# Minibinder interface with a bacterial pyrophosphokinase

The target is bacterial 2-amino-4-hydroxy-6-hydroxymethyldihydropteridine pyrophosphokinase.

Target sequence: MTRVVLSVGSNLGDRLARLRSVADGLGDALIAASPIYEADPWGGVEQGQFLNAVLIADDPTCEPREWLRRAQEFERAAGRVRGQRWGPRNLDVDLIACYQTSATEALVEVTARENHLTLPHPLAHLRAFVLIPWIAVDPTAQLTVAGCPRPVTRLLAELEPADRDSVRLFRPSFDLNSRHPVSRAPES

Starting binder: SVDLFGYGSPQHYAQRLARSGLSDEQLDDILDAAAEQAAEDADAEEIENSFERIKRDAKRLRRERERQ

Predicted complex (target, then binder):
């Protein structure tokens, strides 16, 4: 079983619809979604404020490289042009961490460093807009930084207060479970 | 994919990394990994230069803090 922790963000257009497009595209693989937060851009006010969330997904057929491909496909479908940086973002989908079932069926964090794939994400520990939603969806989350597993709650506490205060609740849910039990029209 | 810069400048990352308690070797490893993940054909040289600046600035800022 391969589990992924995704950080999603958008500061252009219908930001909420952009984040929801990832949750919708994950479909049955989606197992948890954080609240949606609004985050101030670091470097100034010339960009719109971001919406940010964390999504957790499971897909036993999805190795980490496949999760990266799917993340990039979500970004491309939202109109993101790779190679342009320091600018507005239609949709960011970043792999934060991946886990695989061990021989004992416990989840084990995947470590990877290869062409455009580094797991765990090397800079997530510096990003309140990643850590805050992640804690909200998994209070026991850990992230390996420089080879050492760290509680995400402690990583958040190490950030400057201004960094933590730049992130605030925008919406309590993606509204993915606002309906009665899921329709099974193809099955029923 | 890794996207370092959507939410901050190289200087903001350097300041945070300078306070992280990481050694020069650990900073190099983390930032090399971030650069490799962020690299794209059209911007590879510019990305590499930005991460080298972050390394240099983070190490300088950390050393300034250590003197005090």
């Amino acid at each position: 079983m391969t589990r992924v922790v995704l950080s999603v963000g958008s500061n252009l257009g219908d930001r909420l619809a952009r984040l929801r497009s990832v949750a919708d595209g994950l479909g049955d693989a989606l197992i948890a979604a954080s609240p949606i937060y609004e985050a101030d851009p670091w470097g100034g006010v010339e960009q719109g404020q971001f919406l940010n969330a964390v999504l957790i997904a499971d897909d036993p057929t999805c190795e980490p490289r496949e999760w990266l491909r799917r993340a990039q496909e979500f970004e491309r479908a939202a109109g993101r042009v790779r190679g342009q940086r320091w600018g507005p973002r239609n949709l960011d989908v970043d792999l934060i961490a991946c886990y695989q079932t061990s021989a004992t069926e416990a989840l084990v964090e995947v470590t990877a460093r290869e062409n455009h794939l580094t797991l765990p994400h090397p800079l997530a520990h510096l990003r309140a807009f990643v850590l805050i939603p992640w804690i909200a969806v998994d209070p026991t989350a850990q992230l390996t930084v420089a080879g050492c597993p760290r509680p995400v709650t402690r990583l958040l506490a190490e950030l400057e207060p201004a960094d933590r205060d730049s992130v605030r609740l925008f919406r309590p849910s993606f509204d993915l479970n606002s309906r009665h039990p899921v329709s099974r029209a193809p099955e029923s | 994919s890794v996207d370092l810069f959507g939410y901050g400048s190289p200087q903001h990352y350097a300041q945070r990394l300078a306070r992280s308690g990481l050694s020069d070797e650990q900073l190099d490893d983390i930032l090399d990994a971030a650069a490799e993940q962020a690299a794209e054909d059209a911007d590879a040289e510019e990305i590499e230069n930005s991460f080298e600046r972050i390394k240099r600035d983070a190490k300088r800022l950390r050393r300034e803090r250590e003197r005090q």

Every structure and binding outcome described here is predicted by computation rather than measured.

## Helix 1 and the binder's loops

Round 1 applies A39T+D43Q to the starting binder, which is the template until a better design replaces it. Binder Ala39, in helix 2, hydrogen-bonds through its backbone to target His116, while binder loop residue Asp43 has no stable contact. The double change is predicted to hurt binding. Thr39 rests against His116 without the hydrogen bond, a possible cost, and Gln43 finds no partner.

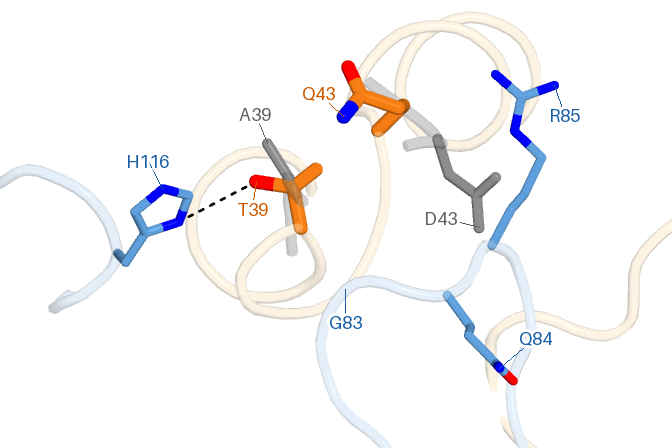
A39T+D43Q near target Arg85 and His116, with old side chains gray, new ones orange and target residues blue. Throughout, dashed lines are the polar contacts of just the one model drawn; only those that persist from model to model count as bonds in the text.

Round 2 tries Y13F in helix 1, where binder Tyr13 lies against target Leu126 and hydrogen-bonds to target Arg127. The modelled interaction with the target suffers, and the variant cannot be placed reliably. Phenylalanine lacks only the hydroxyl, which suggests that the bond to Arg127 matters.

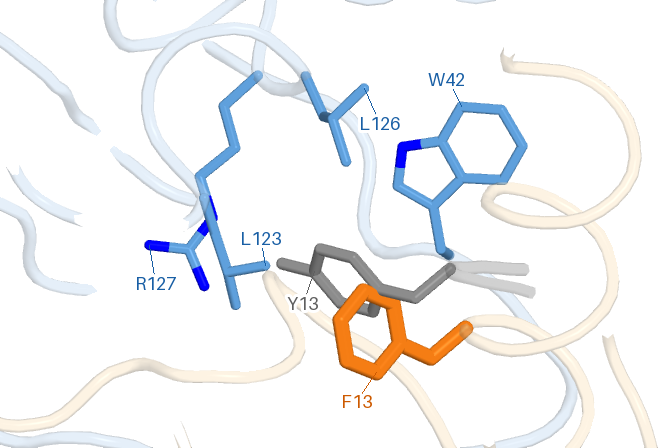
Y13F with target Leu123, Leu126 and Arg127.

Round 3 makes E40W+D43Q in the loop after helix 2, where neither binder residue holds a lasting contact. With these changes, the target is expected to find the binder a far looser partner. No dependable binding arrangement emerges. Removing two acids near target Arg82 and Arg85 may weaken electrostatic attraction, or the tryptophan may be too bulky.

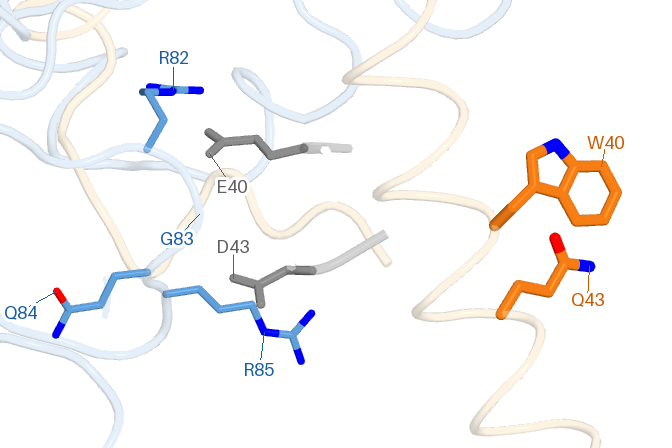
E40W+D43Q laid onto the template's pose, near target Arg82 and Arg85.

Round 4 tests L4F in the N-terminal loop, where the backbone of binder Leu4 hydrogen-bonds to target Arg127. From what the model says, L4F likely has no effect on binding. Phe4 keeps that bond, which needs no particular side chain, and leans on target Leu123, while binder Asp41 meets target Arg89. The extra contacts bring no evident gain.

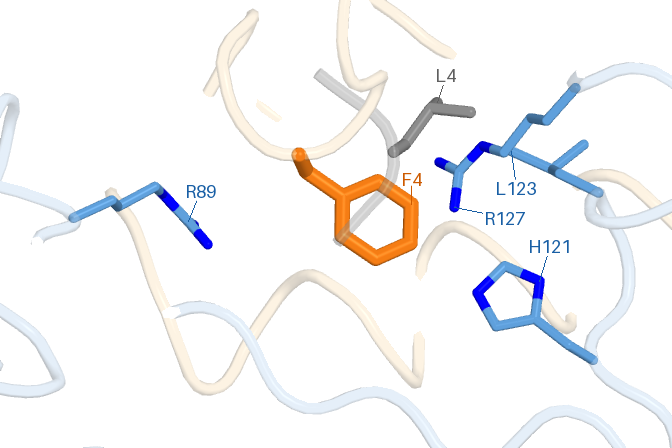
L4F with target Arg89, Leu123 and Arg127.

Round 5 combines G6A+P10V. Binder Gly6, in the same loop, grazes target Gln47 and Phe50, and binder Pro10 in helix 1 has no regular partner. The change is computed to be neutral for binding. Ala6 skims the same residues and Val10 stays free, so the added nonpolar surface seems to go unused.

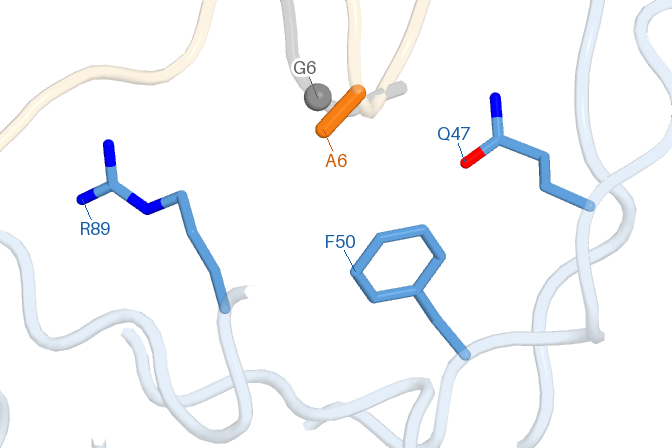
G6A beside target Gln47 and Phe50.

Round 6 pairs P10A+L22F, replacing the unengaged binder Pro10 and binder Leu22, which brushes target Ala146 from the loop after helix 1. The predicted interaction suffers. Ala10 makes no steady contact, while Phe22 settles against target Val145 and Ala146. These contacts do not explain the loss, and the starting binder remains the template.

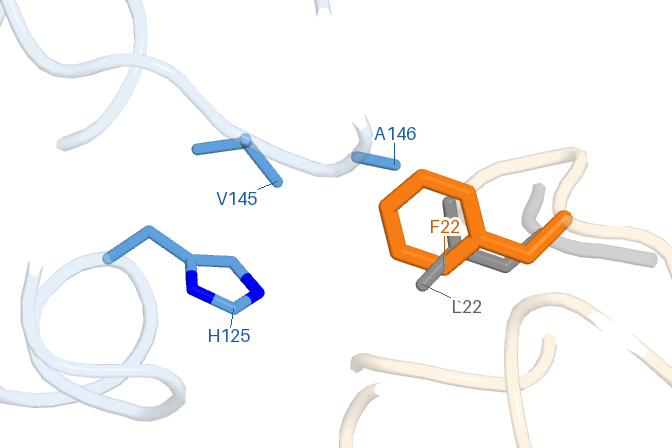
L22F with target His125, Val145 and Ala146.

## The helices and the Phe129 patch of the target

Round 7 introduces S50I in helix 3, where binder Ser50 has no stable target contact. If S50I is engineered into this binder, the target is predicted to find it a tighter partner, and the variant becomes the template. Ile50 has no stable contact either, but binder Asp41 gains salt bridges to target Arg80 and Arg82. The effect may be indirect, with isoleucine steadying helix 3 and repositioning the preceding loop.

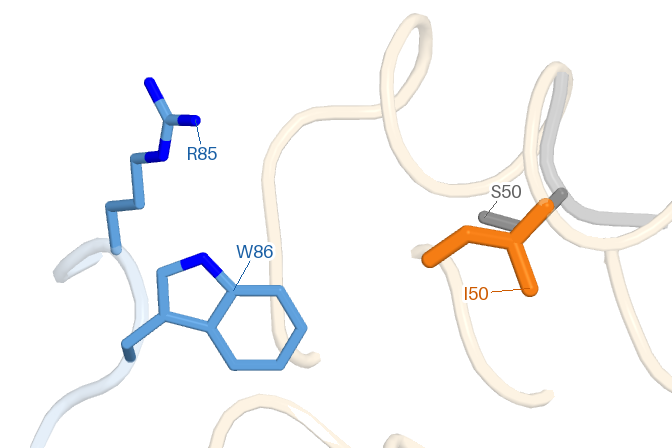
S50I with target Arg85 and Trp86.

Round 8 makes L4V+R16I. Binder Leu4 has no lasting contact in this template, while binder Arg16 in helix 1 lies against target Leu126, hydrogen-bonds to its backbone and forms a salt bridge with target Asp163. According to the model, the pair likely leaves binding unchanged. Val4 grazes target Arg127, and Ile16 keeps only the Leu126 packing. Binder His12, Ala39 and Phe51 gain contacts with target Trp42, His116 and Leu123, respectively. These may offset the polar bonds lost at binder position 16, Tyr7 and Glu40.

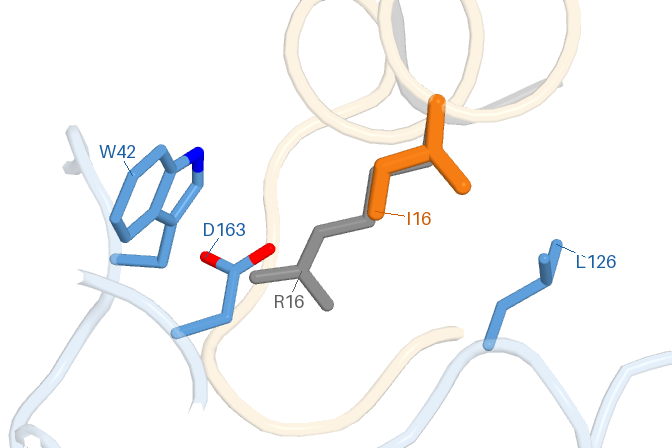
R16I with target Trp42, Leu126 and Asp163.

Round 9 tries I30Y in helix 2, where binder Ile30 sits against target Pro122 and His125. The change is predicted to hurt binding. Tyr30 keeps both contacts and hydrogen-bonds to the backbone of target Ala146, and binder Asp43 reaches target Arg85. However, binder Gln26 loses its hold on Ala146, so the larger ring may disturb the neighboring fit.

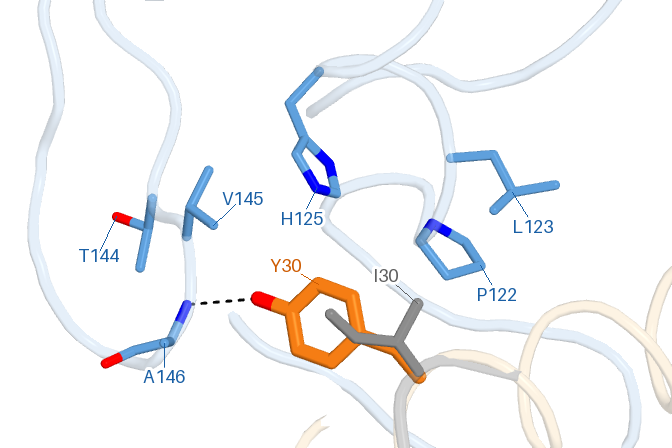
I30Y among target Pro122, His125 and Ala146.

Round 10 tests A33Y one helical turn along, where binder Ala33 nestles against target Arg113 and Pro122. The computed interaction suffers badly, and the model finds no convincing placement for the variant. A space that suits a methyl group probably cannot hold an aromatic ring.

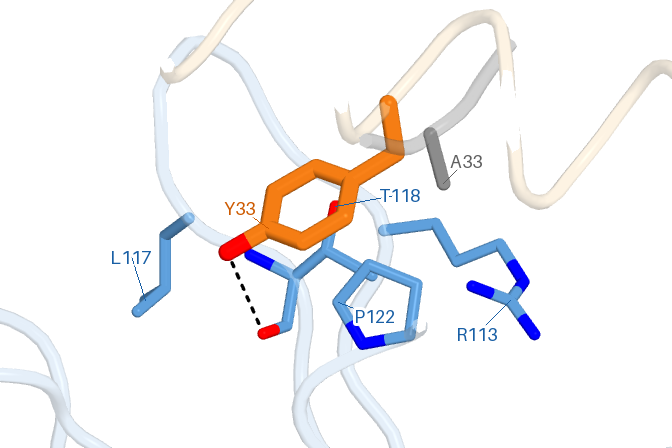
A33Y with target Arg113, Thr118 and Pro122.

Round 11 makes Y7I in the N-terminal loop. Binder Tyr7 contacts target Phe50, Asn52 and Phe129, with a hydrogen bond to Asn52. The target is expected to find this variant an essentially unchanged partner. Ile7 gives up Asn52 but keeps both phenylalanines and adds target Ala39, suggesting that nonpolar packing is enough here. The template keeps Tyr7.

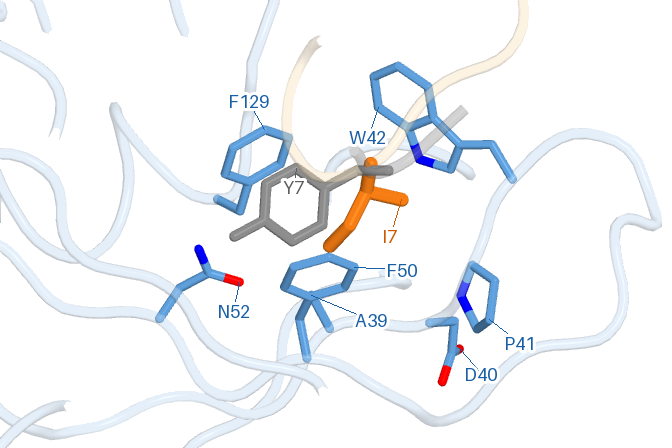
Y7I with target Ala39, Phe50, Asn52 and Phe129.

Round 12 combines A34V+E36D in helix 2. Binder Ala34 touches target Pro122 and Leu123, and binder Glu36 has a salt bridge to target Arg113 and a backbone hydrogen bond to target His116. From what the model says, the pair likely diminishes binding. Val34 keeps its packing and Asp36 the salt bridge, but the backbone bond goes. Binder Leu4 and Glu40 gain hydrogen bonds, while binder Arg16 loses one and binder Glu40 and Asp41 lose their salt bridges to target Arg82. A bulkier valine or a shorter acid could be shifting the helix.

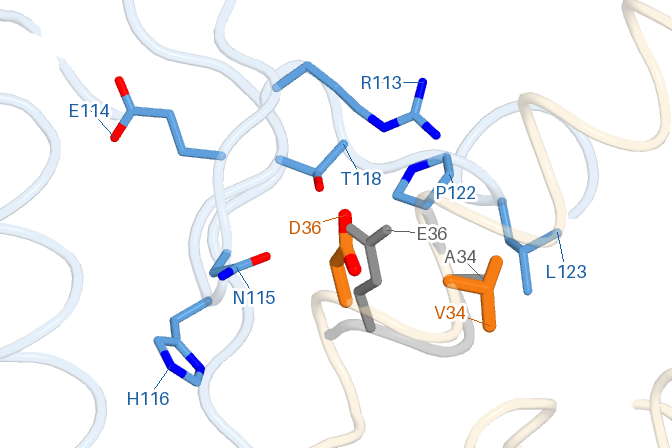
A34V+E36D with target Arg113, His116, Pro122 and Leu123.

## The binder's N-terminus and target Trp86

Round 13 tries S1L at the binder's tip, where Ser1 has no regular partner. The change is predicted to be neutral for binding. Leu1 lies against target Trp86 and binder Asp3 forms a salt bridge with target Arg89, but contacts from a presumably mobile chain end may be worth little.

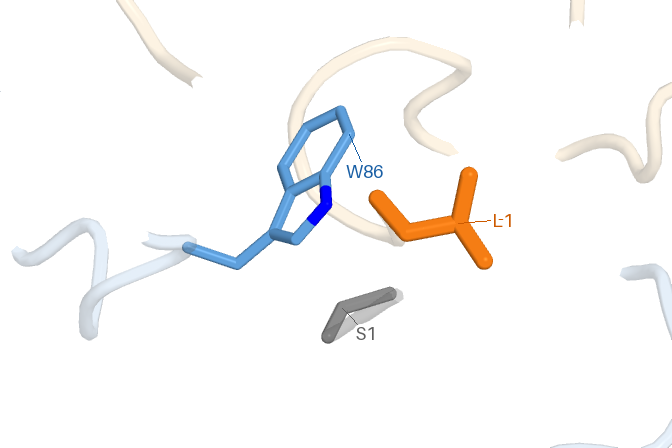
S1L beside target Trp86, with the old binder laid onto the new pose.

Round 14 makes V2P+H12Q. Binder Val2 brushes target Trp86, and binder His12 in helix 1 rests on target Trp42. The modelled interaction benefits, and both changes join S50I in the template. Gln12 still rests on Trp42, Pro2 has no stable contact, and binder Asp41 loses its salt bridges to target Arg80 and Arg82. The contacts do not account for the gain, though proline may stiffen the loop.

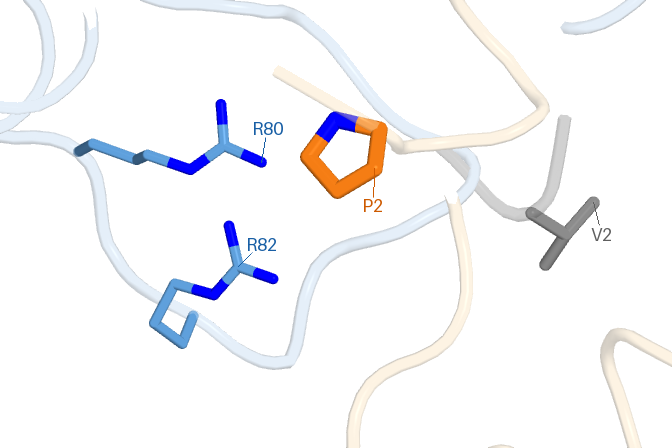
V2P with target Arg80 and Arg82, the old binder laid onto the new pose.

Round 15 tests L4Y+I50K. Binder Leu4 is unengaged, while in this template binder Ile50 lies against target Trp86. With both changes built in, the target is predicted to find a much looser partner. Neither Tyr4 nor Lys50 holds a contact. Losing nonpolar packing on the tryptophan is a plausible cause, although Tyr4 may contribute.

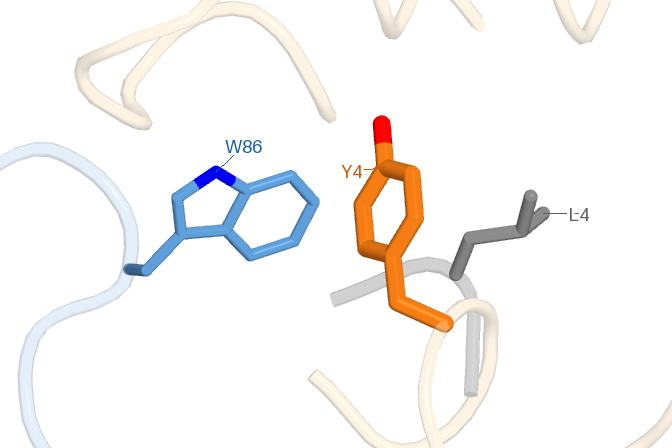
L4Y with target Trp86, the old binder laid onto the new pose.

## The target's arginines and the Leu126 surface

Round 16 pairs L4F+D29E. Binder Leu4 again has no steady partner, and binder Asp29 in helix 2 forms a salt bridge with target Arg113. The model indicates that the pair likely diminishes binding. Phe4 only skims target Arg127, and Glu29 only skims Arg113. Since L4F alone is neutral on the starting binder, the lost salt bridge is the likelier cause, though the templates differ.

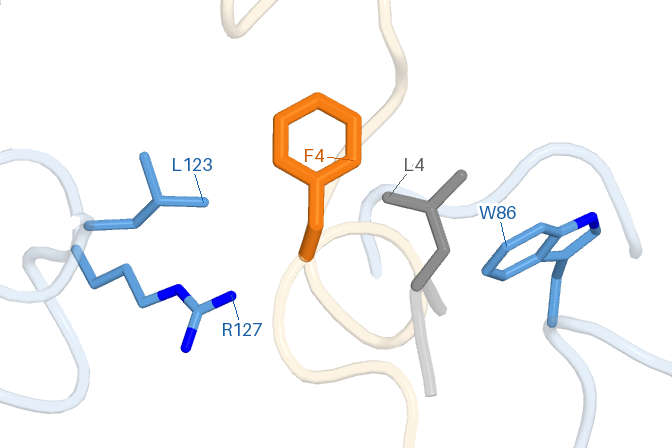
L4F with target Trp86, Leu123 and Arg127.

Round 17 changes two loops with G8I+D41E. Binder Gly8 grazes target Trp42, and binder Asp41 currently has no stable contact. The change is predicted to help binding and is carried into the template. Ile8 fits against target Arg127 and Phe129, and Glu41 forms a salt bridge with target Arg80. The backbones of binder Phe5 and Gly6 gain hydrogen bonds to Trp42, and Gly6 another to target Gln47. Added packing and the acid's longer reach may both contribute.

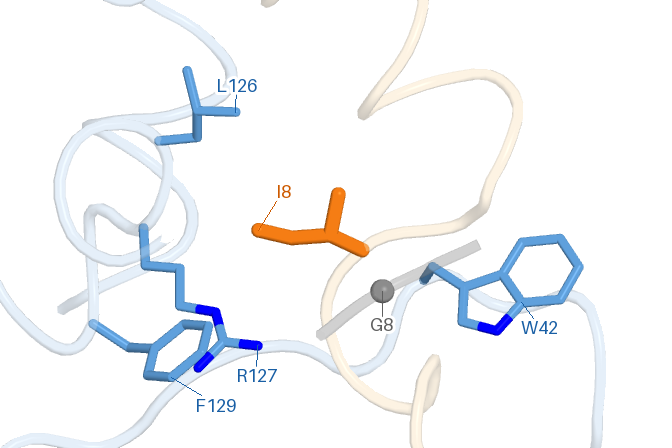
G8I with target Trp42, Arg127 and Phe129.

Round 18 makes R16K+E40D. Binder Arg16 contacts target Leu126, including its backbone, and pairs with target Asp163, while binder Glu40 leans on target His116. The predicted interaction benefits, and both changes are kept. Lys16 retains the packing and salt bridge without the backbone bond, and binder Asp40 forms a salt bridge with target Arg82. Binder Glu46 and Ile47 now engage target Trp86, although binder Gly6 loses its bond to target Gln47. Better seating of the acidic loop and helix 3 may explain the gain, but neither change is tested alone.

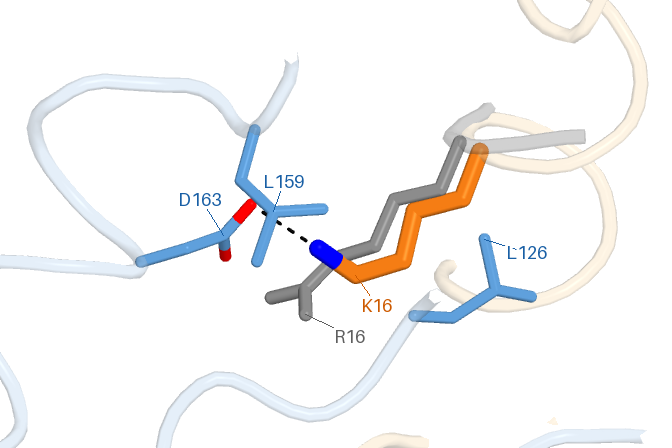
R16K with target Leu126, Leu159 and Asp163.

## The whole interface

The best design carries V2P+G8I+H12Q+R16K+E40D+D41E+S50I. It is predicted to bind far better than the starting binder, with a confidently modelled interface.

Final binder: SPDLFGYISPQQYAQKLARSGLSDEQLDDILDAAAEQAADEADAEEIENIFERIKRDAKRLRRERERQ

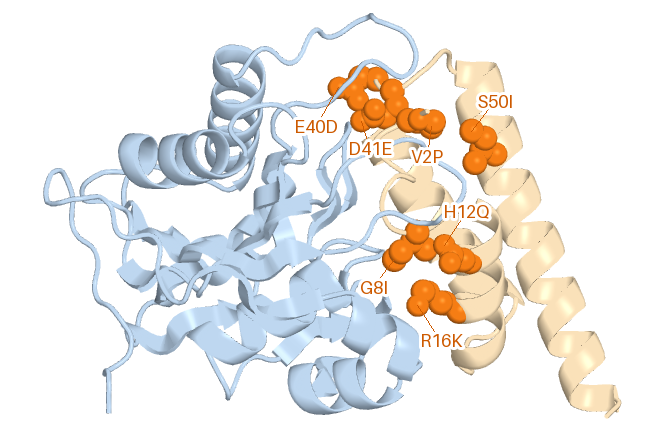
The final complex, with the target pale blue, the binder pale orange and side chains that differ from the start as orange spheres.

The predictions favor a binder whose N-terminal loop hydrogen-bonds through its backbone to target Trp42 and covers the patch around target Phe50 and Phe129. Tyrosine or isoleucine serves at binder position 7, and the best design has isoleucine at 8. In helix 1, they favor Tyr13, with its hydroxyl for target Arg127, and packing on target Leu126 from positions 13, 16 and 17. Binder Lys16 and Arg19 pair with target Asp163 and Glu160, though the charge at 16 appears dispensable alongside L4V.

Along helix 2, the models prefer Ile30 and the small Ala33 and Ala34 against target Pro122, with binder Asp29 and Glu36 pairing with target Arg113. They also favor acids at binder positions 40 and 41 for target Arg80, Arg82 and Arg89, and nonpolar side chains at 47 and 50 for target Trp86.

The clearest changes to avoid are tyrosine at binder position 30 or 33 and removal of the Tyr13 hydroxyl. Paired changes also argue, less directly, against stripping acids from the loop after helix 2, altering acid length at 29 or 36, and placing lysine at 50.